User: The target is the PTS system mannose-specific IIAB component from Ligilactobacillus salivarius.

Target sequence: MFGILVATHGNFAEGIKDSVDMILGEQSQFETMGLKRGQLAEDFGNVIHEKAEELLDKSENKELFILTDLFSATPYNQSVLVAHKLLENKEAKSIKIVTGVNLPLLIEVINGRMLGKDFEDIKNDTISAGENGIIEFFDMLKSKGINR

Starting minibinder: SSLSERERRREKEKAVRAASAEAGSVAQQFKRAYQKVKAGGGSDSEQKENERLGKKYIKAIEKLNKASRALQ

Modelled complex:
Amino acid sequence: MFGILVATHGNFAEGIKDSVDMILGEQSQFETMGLKRGQLAEDFGNVIHEKAEELLDKSENKELFILTDLFSATPYNQSVLVAHKLLENKEAKSIKIVTGVNLPLLIEVINGRMLGKDFEDIKNDTISAGENGIIEFFDMLKSKGINR
Amino acid sequence: SSLSERERRREKEKAVRAASAEAGSVAQQFKRAYQKVKAGGGSDSEQKENERLGKKYIKAIEKLNKASRALQ
Repeated sequence: MFGILVATHGNFAEGIKDSVDMILGEQSQFETMGLKRGQLAEDFGNVIHEKAEELLDKSENKELFILTDLFSATPYNQSVLVAHKLLENKEAKSIKIVTGVNLPLLIEVINGRMLGKDFEDIKNDTISAGENGIIEFFDMLKSKGINR
Repeated sequence: SSLSERERRREKEKAVRAASAEAGSVAQQFKRAYQKVKAGGGSDSEQKENERLGKKYIKAIEKLNKASRALQ
């Protein structure tokens, strides 16, 4: 079973985990961390590294799924550095880093893990779920070409 | 604290801002290069450029960490 690590600005990671726990129940091998005001990026990266190692120690396949908020921001950048180190040192066999975490995306990661899906397939499915879970209601009412 | 110390701190702050801007710029270049590989099936030269930018991005993040440490 692969580890799940959610790293975001502020309390978002804790909040989205709370929502997941409400919908799916408590999840094992699932860690969260939020970048605090005034925290150094490298210090946040050290926390990511520690939690990633703990998750990898529990993962038989040495697989880790990292989810972040903004592309190219501190949680993402530090996750990239940590993943690079862990793959170079062969502490991890495979790591996924996906930005723009939302509930549809995260639920798909957890469900795919629970069903024992292939790790690469889960990555693709979660990106699709996250994108497809964002719908503007009135666009659906006005969609062209739906009816033949 | 002397004027000289305040000047050194301003230069360190400037270095952090420059490193941050560079990391952001490289991230966008890397993202665009990846999108070309994904869309086009990736020629050898496209994949080599993508790998080069990935390495450049990692170095840009490391440089930003170093500049931030020096400011502390």

Advisor: All structures and effects on binding here are computed estimates, untested by experiment.

User: Would the E62K variant hurt the binder's grip on the target?

Advisor: No, predicted binding holds steady. On binder helix 2, E62 only grazes the target's L81. Lysine rests against it, but with no clear benefit, so the starting sequence remains the working design.

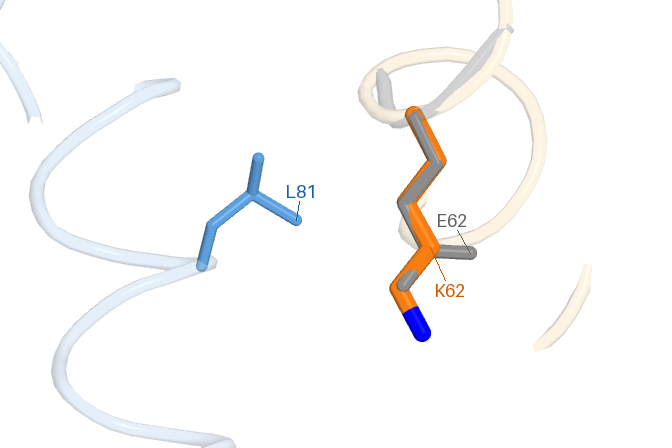
E62K beside target L81, with the old side chain gray, the new one orange and the target blue. Each close-up shows one of several predicted models, with close polar atoms joined by dashes; only those that persist from model to model count as bonds in the text.

User: Say what A27V+I61V does to the interaction.

Advisor: It loosens the modelled interaction, so neither edit stays. On helix 1, V27 keeps alanine's contact with target F71 and adds S72. On helix 2, I61 lies against target N77, V80 and L81, and the shorter valine loses V80. That loss may outweigh the gains, which include binder Y57 reaching V80 and binder E62 reaching L81.

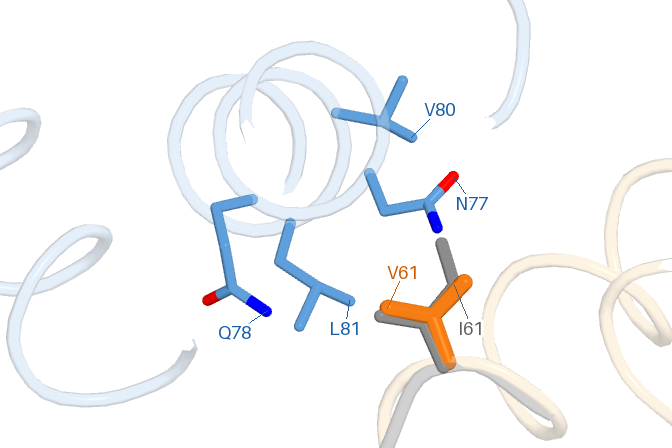
I61V among target N77, Q78, V80 and L81.

User: Is binding worse or better with K31V+Y57W+R69H?

Advisor: Far worse, by prediction, and the variant is dropped. Originally, binder K31 leans on target F71, Y57 meets target Y76 and hydrogen-bonds to N77, and R69 forms a salt bridge with target E42. The variant cannot be placed reliably on the target, and no single edit can be blamed.

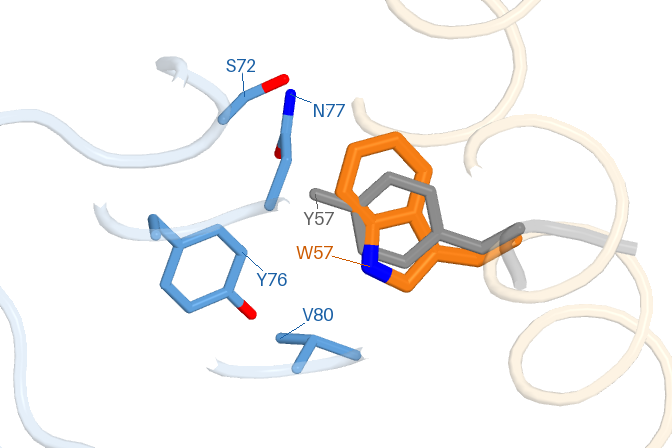
Y57W with target S72, Y76, N77 and V80.

User: Does Y57Q make this binder stickier?

Advisor: Yes, it is predicted to be stickier, and Q57 enters the working design. This helix 2 position gives up its hydrogen bond to target N77 and makes one to Y76, while still lying against that residue. A slimmer, flexible amide may suit this spot better than an aromatic ring.

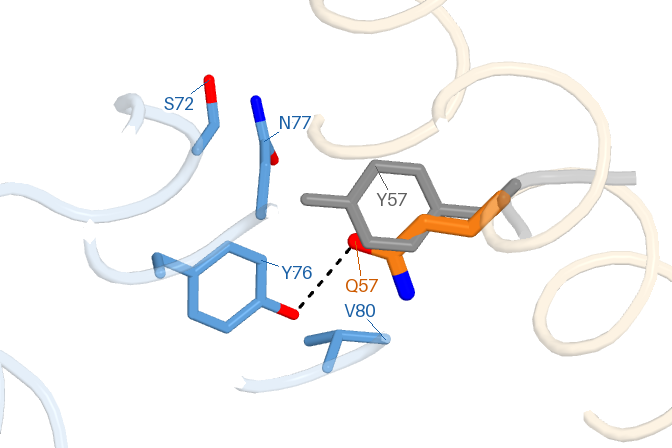
Y57Q with target S72, Y76, N77 and V80.

User: Is Q28H+I58T+N65V going to bind worse?

Advisor: Yes, much worse in the model, so it is discarded. In the working design, Q28 skims target F71, I58 sits against target H84, and N65 contacts target E42 and hydrogen-bonds to Q78. Valine's side chain cannot make that bond and threonine is less hydrophobic than isoleucine, but without a dependable bound structure these are only possible causes.

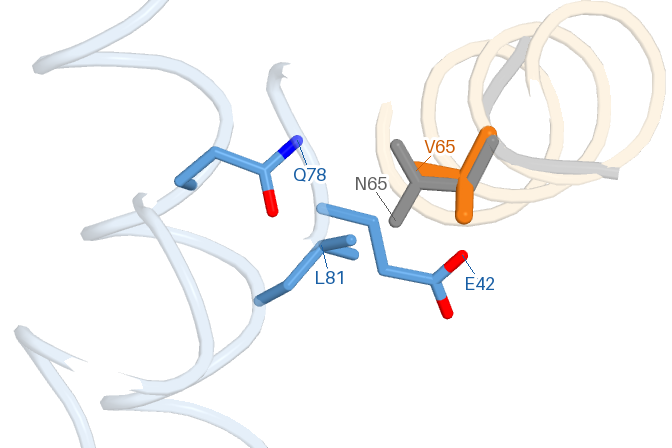
N65V overlaid on the earlier design's pose, with target E42, Q78 and L81.

User: How's binding affected by E62D+R69A?

Advisor: Negatively, the prediction says, and both edits are left behind. D62 stays at the margin of target L81, as glutamate does. Alanine removes R69's salt bridge to target E42, and binder N65 also loses its contact with E42. The missing charge pair is the likelier cause, though it is not isolated.

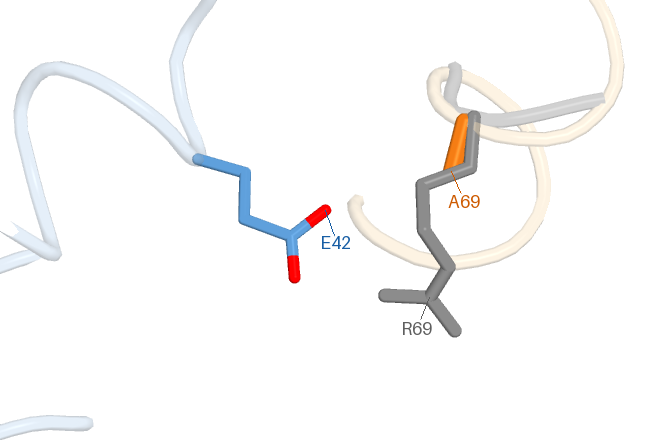
R69A beside target E42.

User: Would I58V+I61K+N65L hurt the binder's grip?

Advisor: Yes, it would greatly weaken predicted binding, so the working design stands. No trustworthy bound arrangement emerges. Plausibly, lysine brings a charge to the hydrophobic target residues V80 and L81, leucine forfeits the hydrogen bond to target Q78, and valine offers less surface to target H84.

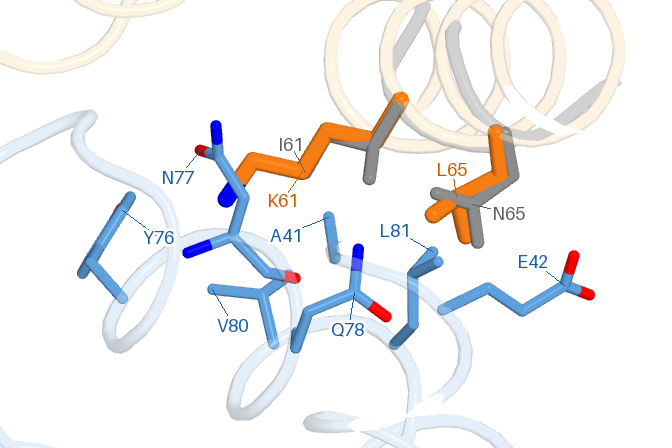
I61K+N65L overlaid on the earlier design's pose, with target residues including E42, N77, Q78, V80 and L81.

User: Say what G24N does to the interaction.

Advisor: Nothing notable; the computed interaction holds. G24 on helix 1 has no stable target contact, whereas asparagine hydrogen-bonds to target S72. That bond may only repay the cost of taking polar groups out of water. The variant is not adopted.

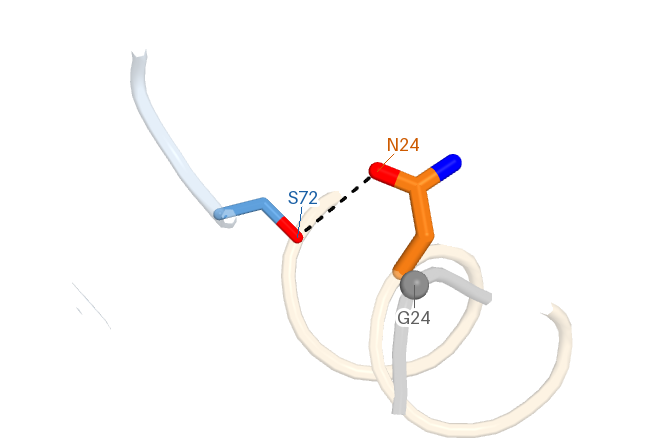
G24N beside target S72.

User: Is binding worse or better with E51D?

Advisor: Neither; it is expected to stay about the same. Both acids lack a lasting target contact at this helix 2 position, so their length probably matters little. The binder keeps E51.

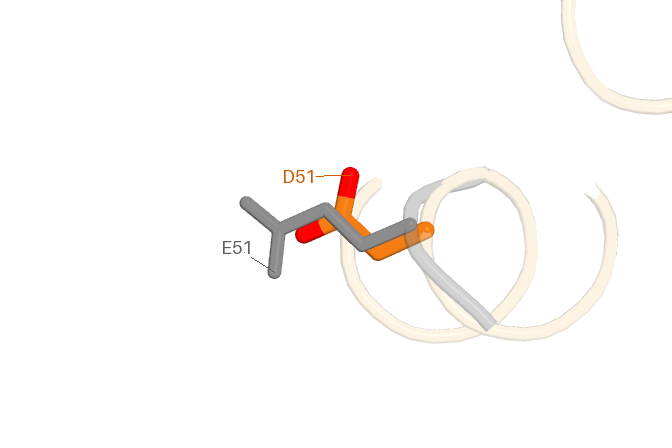
E51D, with no target residue near enough to draw.

User: Does G24N+E62K+S68E make the binder stickier?

Advisor: Yes, stickier in the model, and all three edits join the working design. N24 hydrogen-bonds to target S72, K62 rests on target L81, and E68 on helix 2 brushes target L40 and A41, where serine has no stable contact. G24N and E62K are each neutral alone, so either S68E supplies the gain or small effects add up.

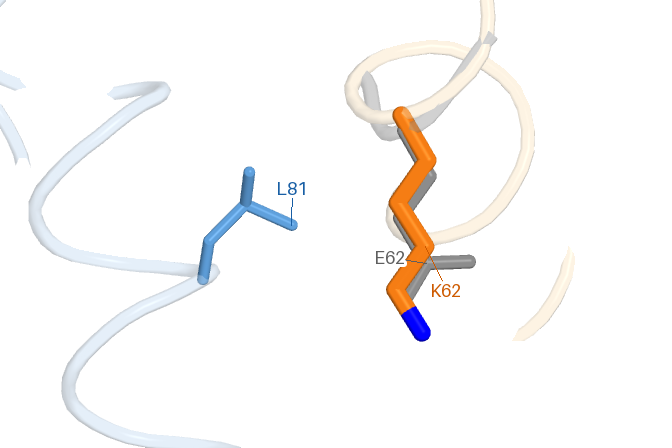
E62K beside target L81.

User: Is I61T going to bind worse?

Advisor: Yes, predicted binding is far worse, so I61 stays. Threonine keeps target N77 and L81 but loses V80, as valine does. New contacts from binder A27 to target S72 and from binder E68 to the backbone of target A41 do not compensate. A small, polar side chain probably covers this largely hydrophobic patch poorly.

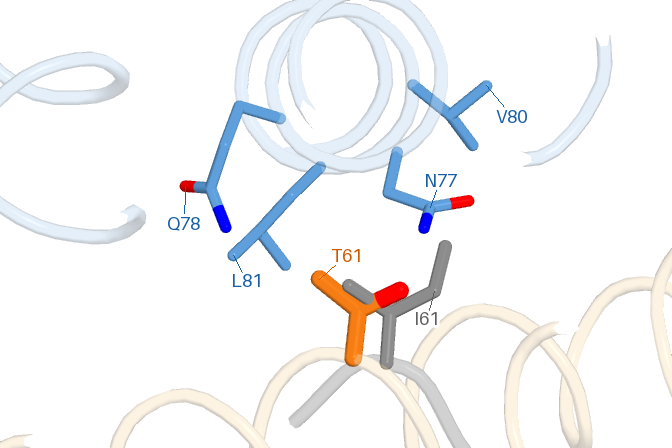
I61T among target N77, Q78, V80 and L81.

User: How's binding affected by I61H+N65I+Q72Y?

Advisor: Very negatively, by prediction, and none is kept. The edits replace the isoleucine on target V80 and L81, the amide bonded to target Q78, and the terminal glutamine against target L40. Putting a polar ring at a hydrophobic site and a hydrocarbon at a polar one may be the trouble, but the modelled complex is too uncertain to tell.

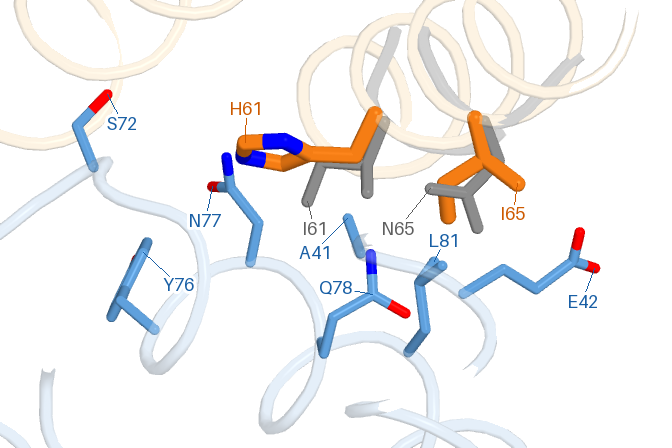
I61H+N65I overlaid on the earlier design's pose, with target residues including E42, N77, Q78 and L81.

User: Would L64I+Q72F hurt the binder's grip?

Advisor: No, binding is expected to hold steady. I64 on helix 2 skims target N77 as leucine does, and F72 takes over glutamine's contact with target L40. Binder E68 settles against target L40 and A41 and hydrogen-bonds to the A41 backbone, yet these added contacts bring no clear gain. The working design is unchanged.

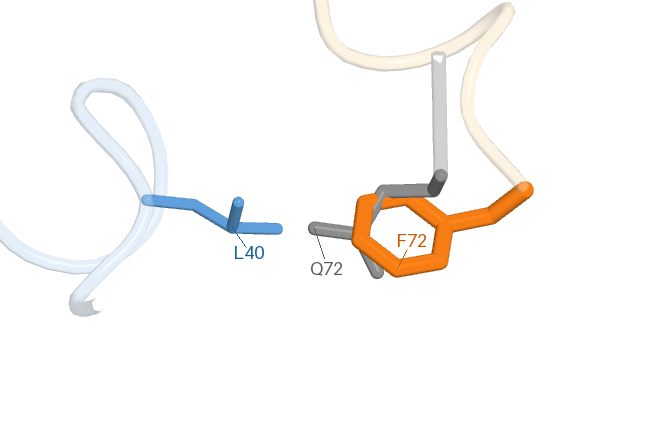
Q72F beside target L40.

User: Say what I61W+K62W does to the interaction.

Advisor: It sharply loosens the predicted interaction and is set aside. Binder I61 and K62 both lie against target L81, and two adjacent tryptophans may be too bulky for that helix surface. No reliable placement is available to confirm this.

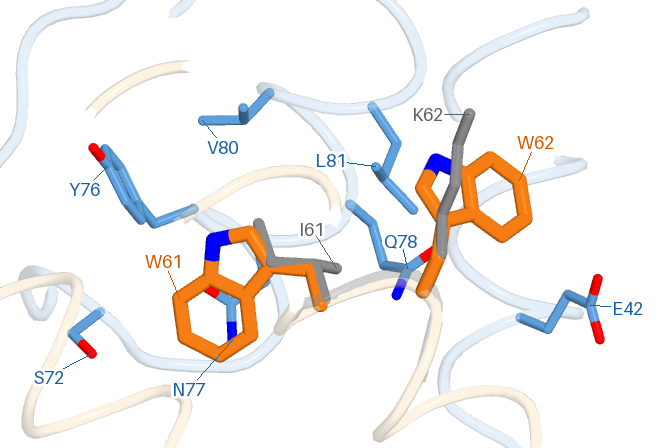
I61W+K62W overlaid on the earlier design's pose, with target residues including N77, Q78, V80 and L81.

User: Is binding worse or better with N24Q?

Advisor: Neither, in the model, so N24 remains. The longer amide loses the hydrogen bond to target S72 and only grazes it, while binder A27 gains contact there. As with G24N, the bond seems to count for little by itself.

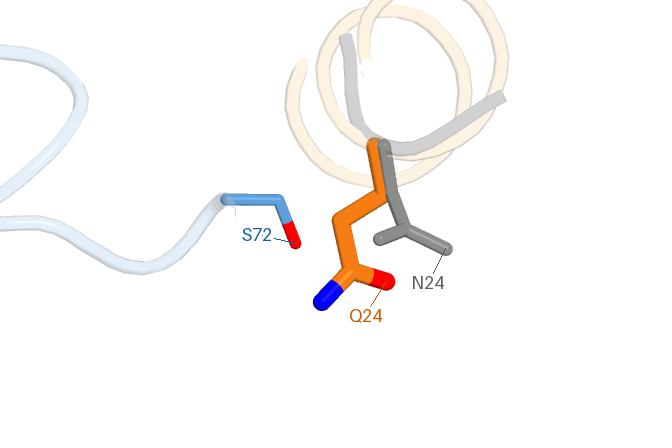
N24Q beside target S72.

User: Does A23V+L64F make the binder stickier?

Advisor: Yes, it is computed to be stickier, and both edits are carried forward. On helix 1, V23 lightly touches target N77 as well as the S72 that alanine skims. F64 lies against target A41, whereas leucine only brushes N77. Binder A27 gains target S72, and binder E68 gains target L40 and a hydrogen bond to the A41 backbone. Binder Q28 and Q57 lose their packing against target F71 and Y76, respectively. The ring's greater reach may explain the gain, but neither edit appears alone.

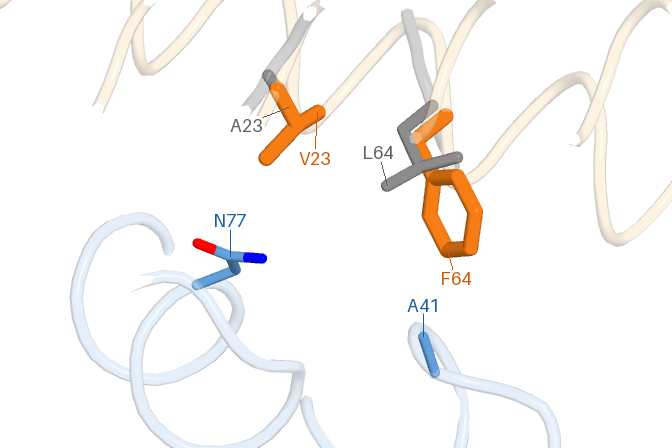
A23V+L64F with target A41 and N77.

User: Is G54A going to bind worse?

Advisor: No, about equally, by prediction. Neither residue makes a stable target contact from this helix 2 position. Binder Q57 loses its hydrogen bond to target Y76 at no evident cost, suggesting that this bond alone does not explain the benefit of Y57Q. G54 stays.

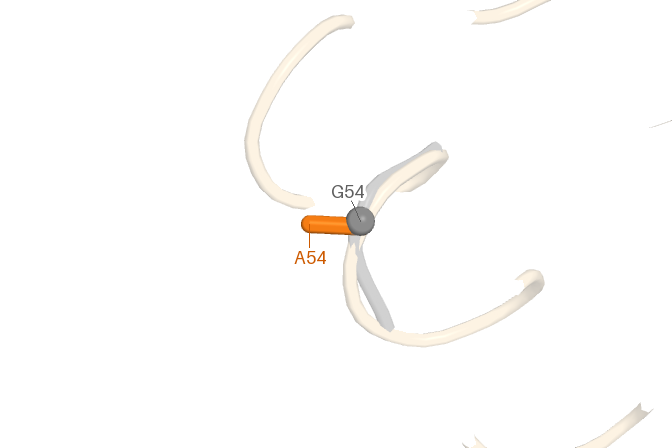
G54A, with no target residue near enough to draw.

User: Which design is best overall?

Advisor: The one carrying A23V+G24N+Y57Q+E62K+L64F+S68E. It has a confidently modelled interface and is predicted to bind far better than the start.

Final sequence: SSLSERERRREKEKAVRAASAEVNSVAQQFKRAYQKVKAGGGSDSEQKENERLGKKQIKAIKKFNKAERALQ

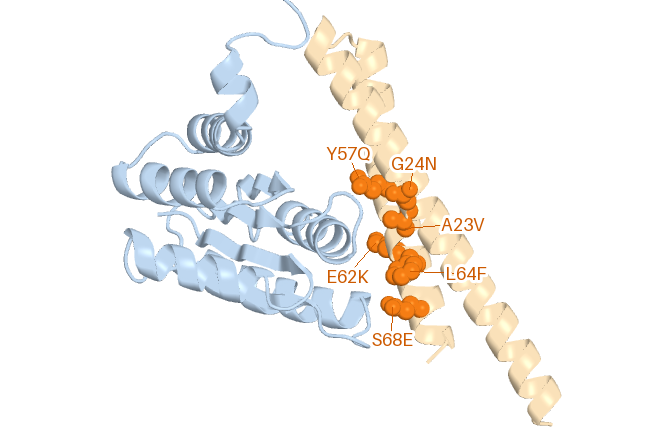
The final complex, with the target pale blue, the binder pale orange and the edited side chains as orange spheres.

User: What does this target want from a binder?

Advisor: The predictions favor a medium-sized hydrophobic side chain at binder position 61, where isoleucine covers target N77, V80 and L81. Beside it, binder I58 meets target V80, L81 and H84, and binder K62 rests on L81. They also favor glutamine over tyrosine at position 57, against target Y76.

Evidence from combined edits supports binder N65's amide for target Q78, R69's positive charge for target E42 and D43, F64's ring on target A41, and E68's carboxylate at that residue's backbone. On helix 1, A27 and K31 cover target F71, while N24 hydrogen-bonds to target S72, with little effect alone.

The predictions argue most directly against a small polar residue at position 61. Variants with a shorter, charged or bulky residue there, or lacking N65 or R69, also fare worse, though each carries other edits.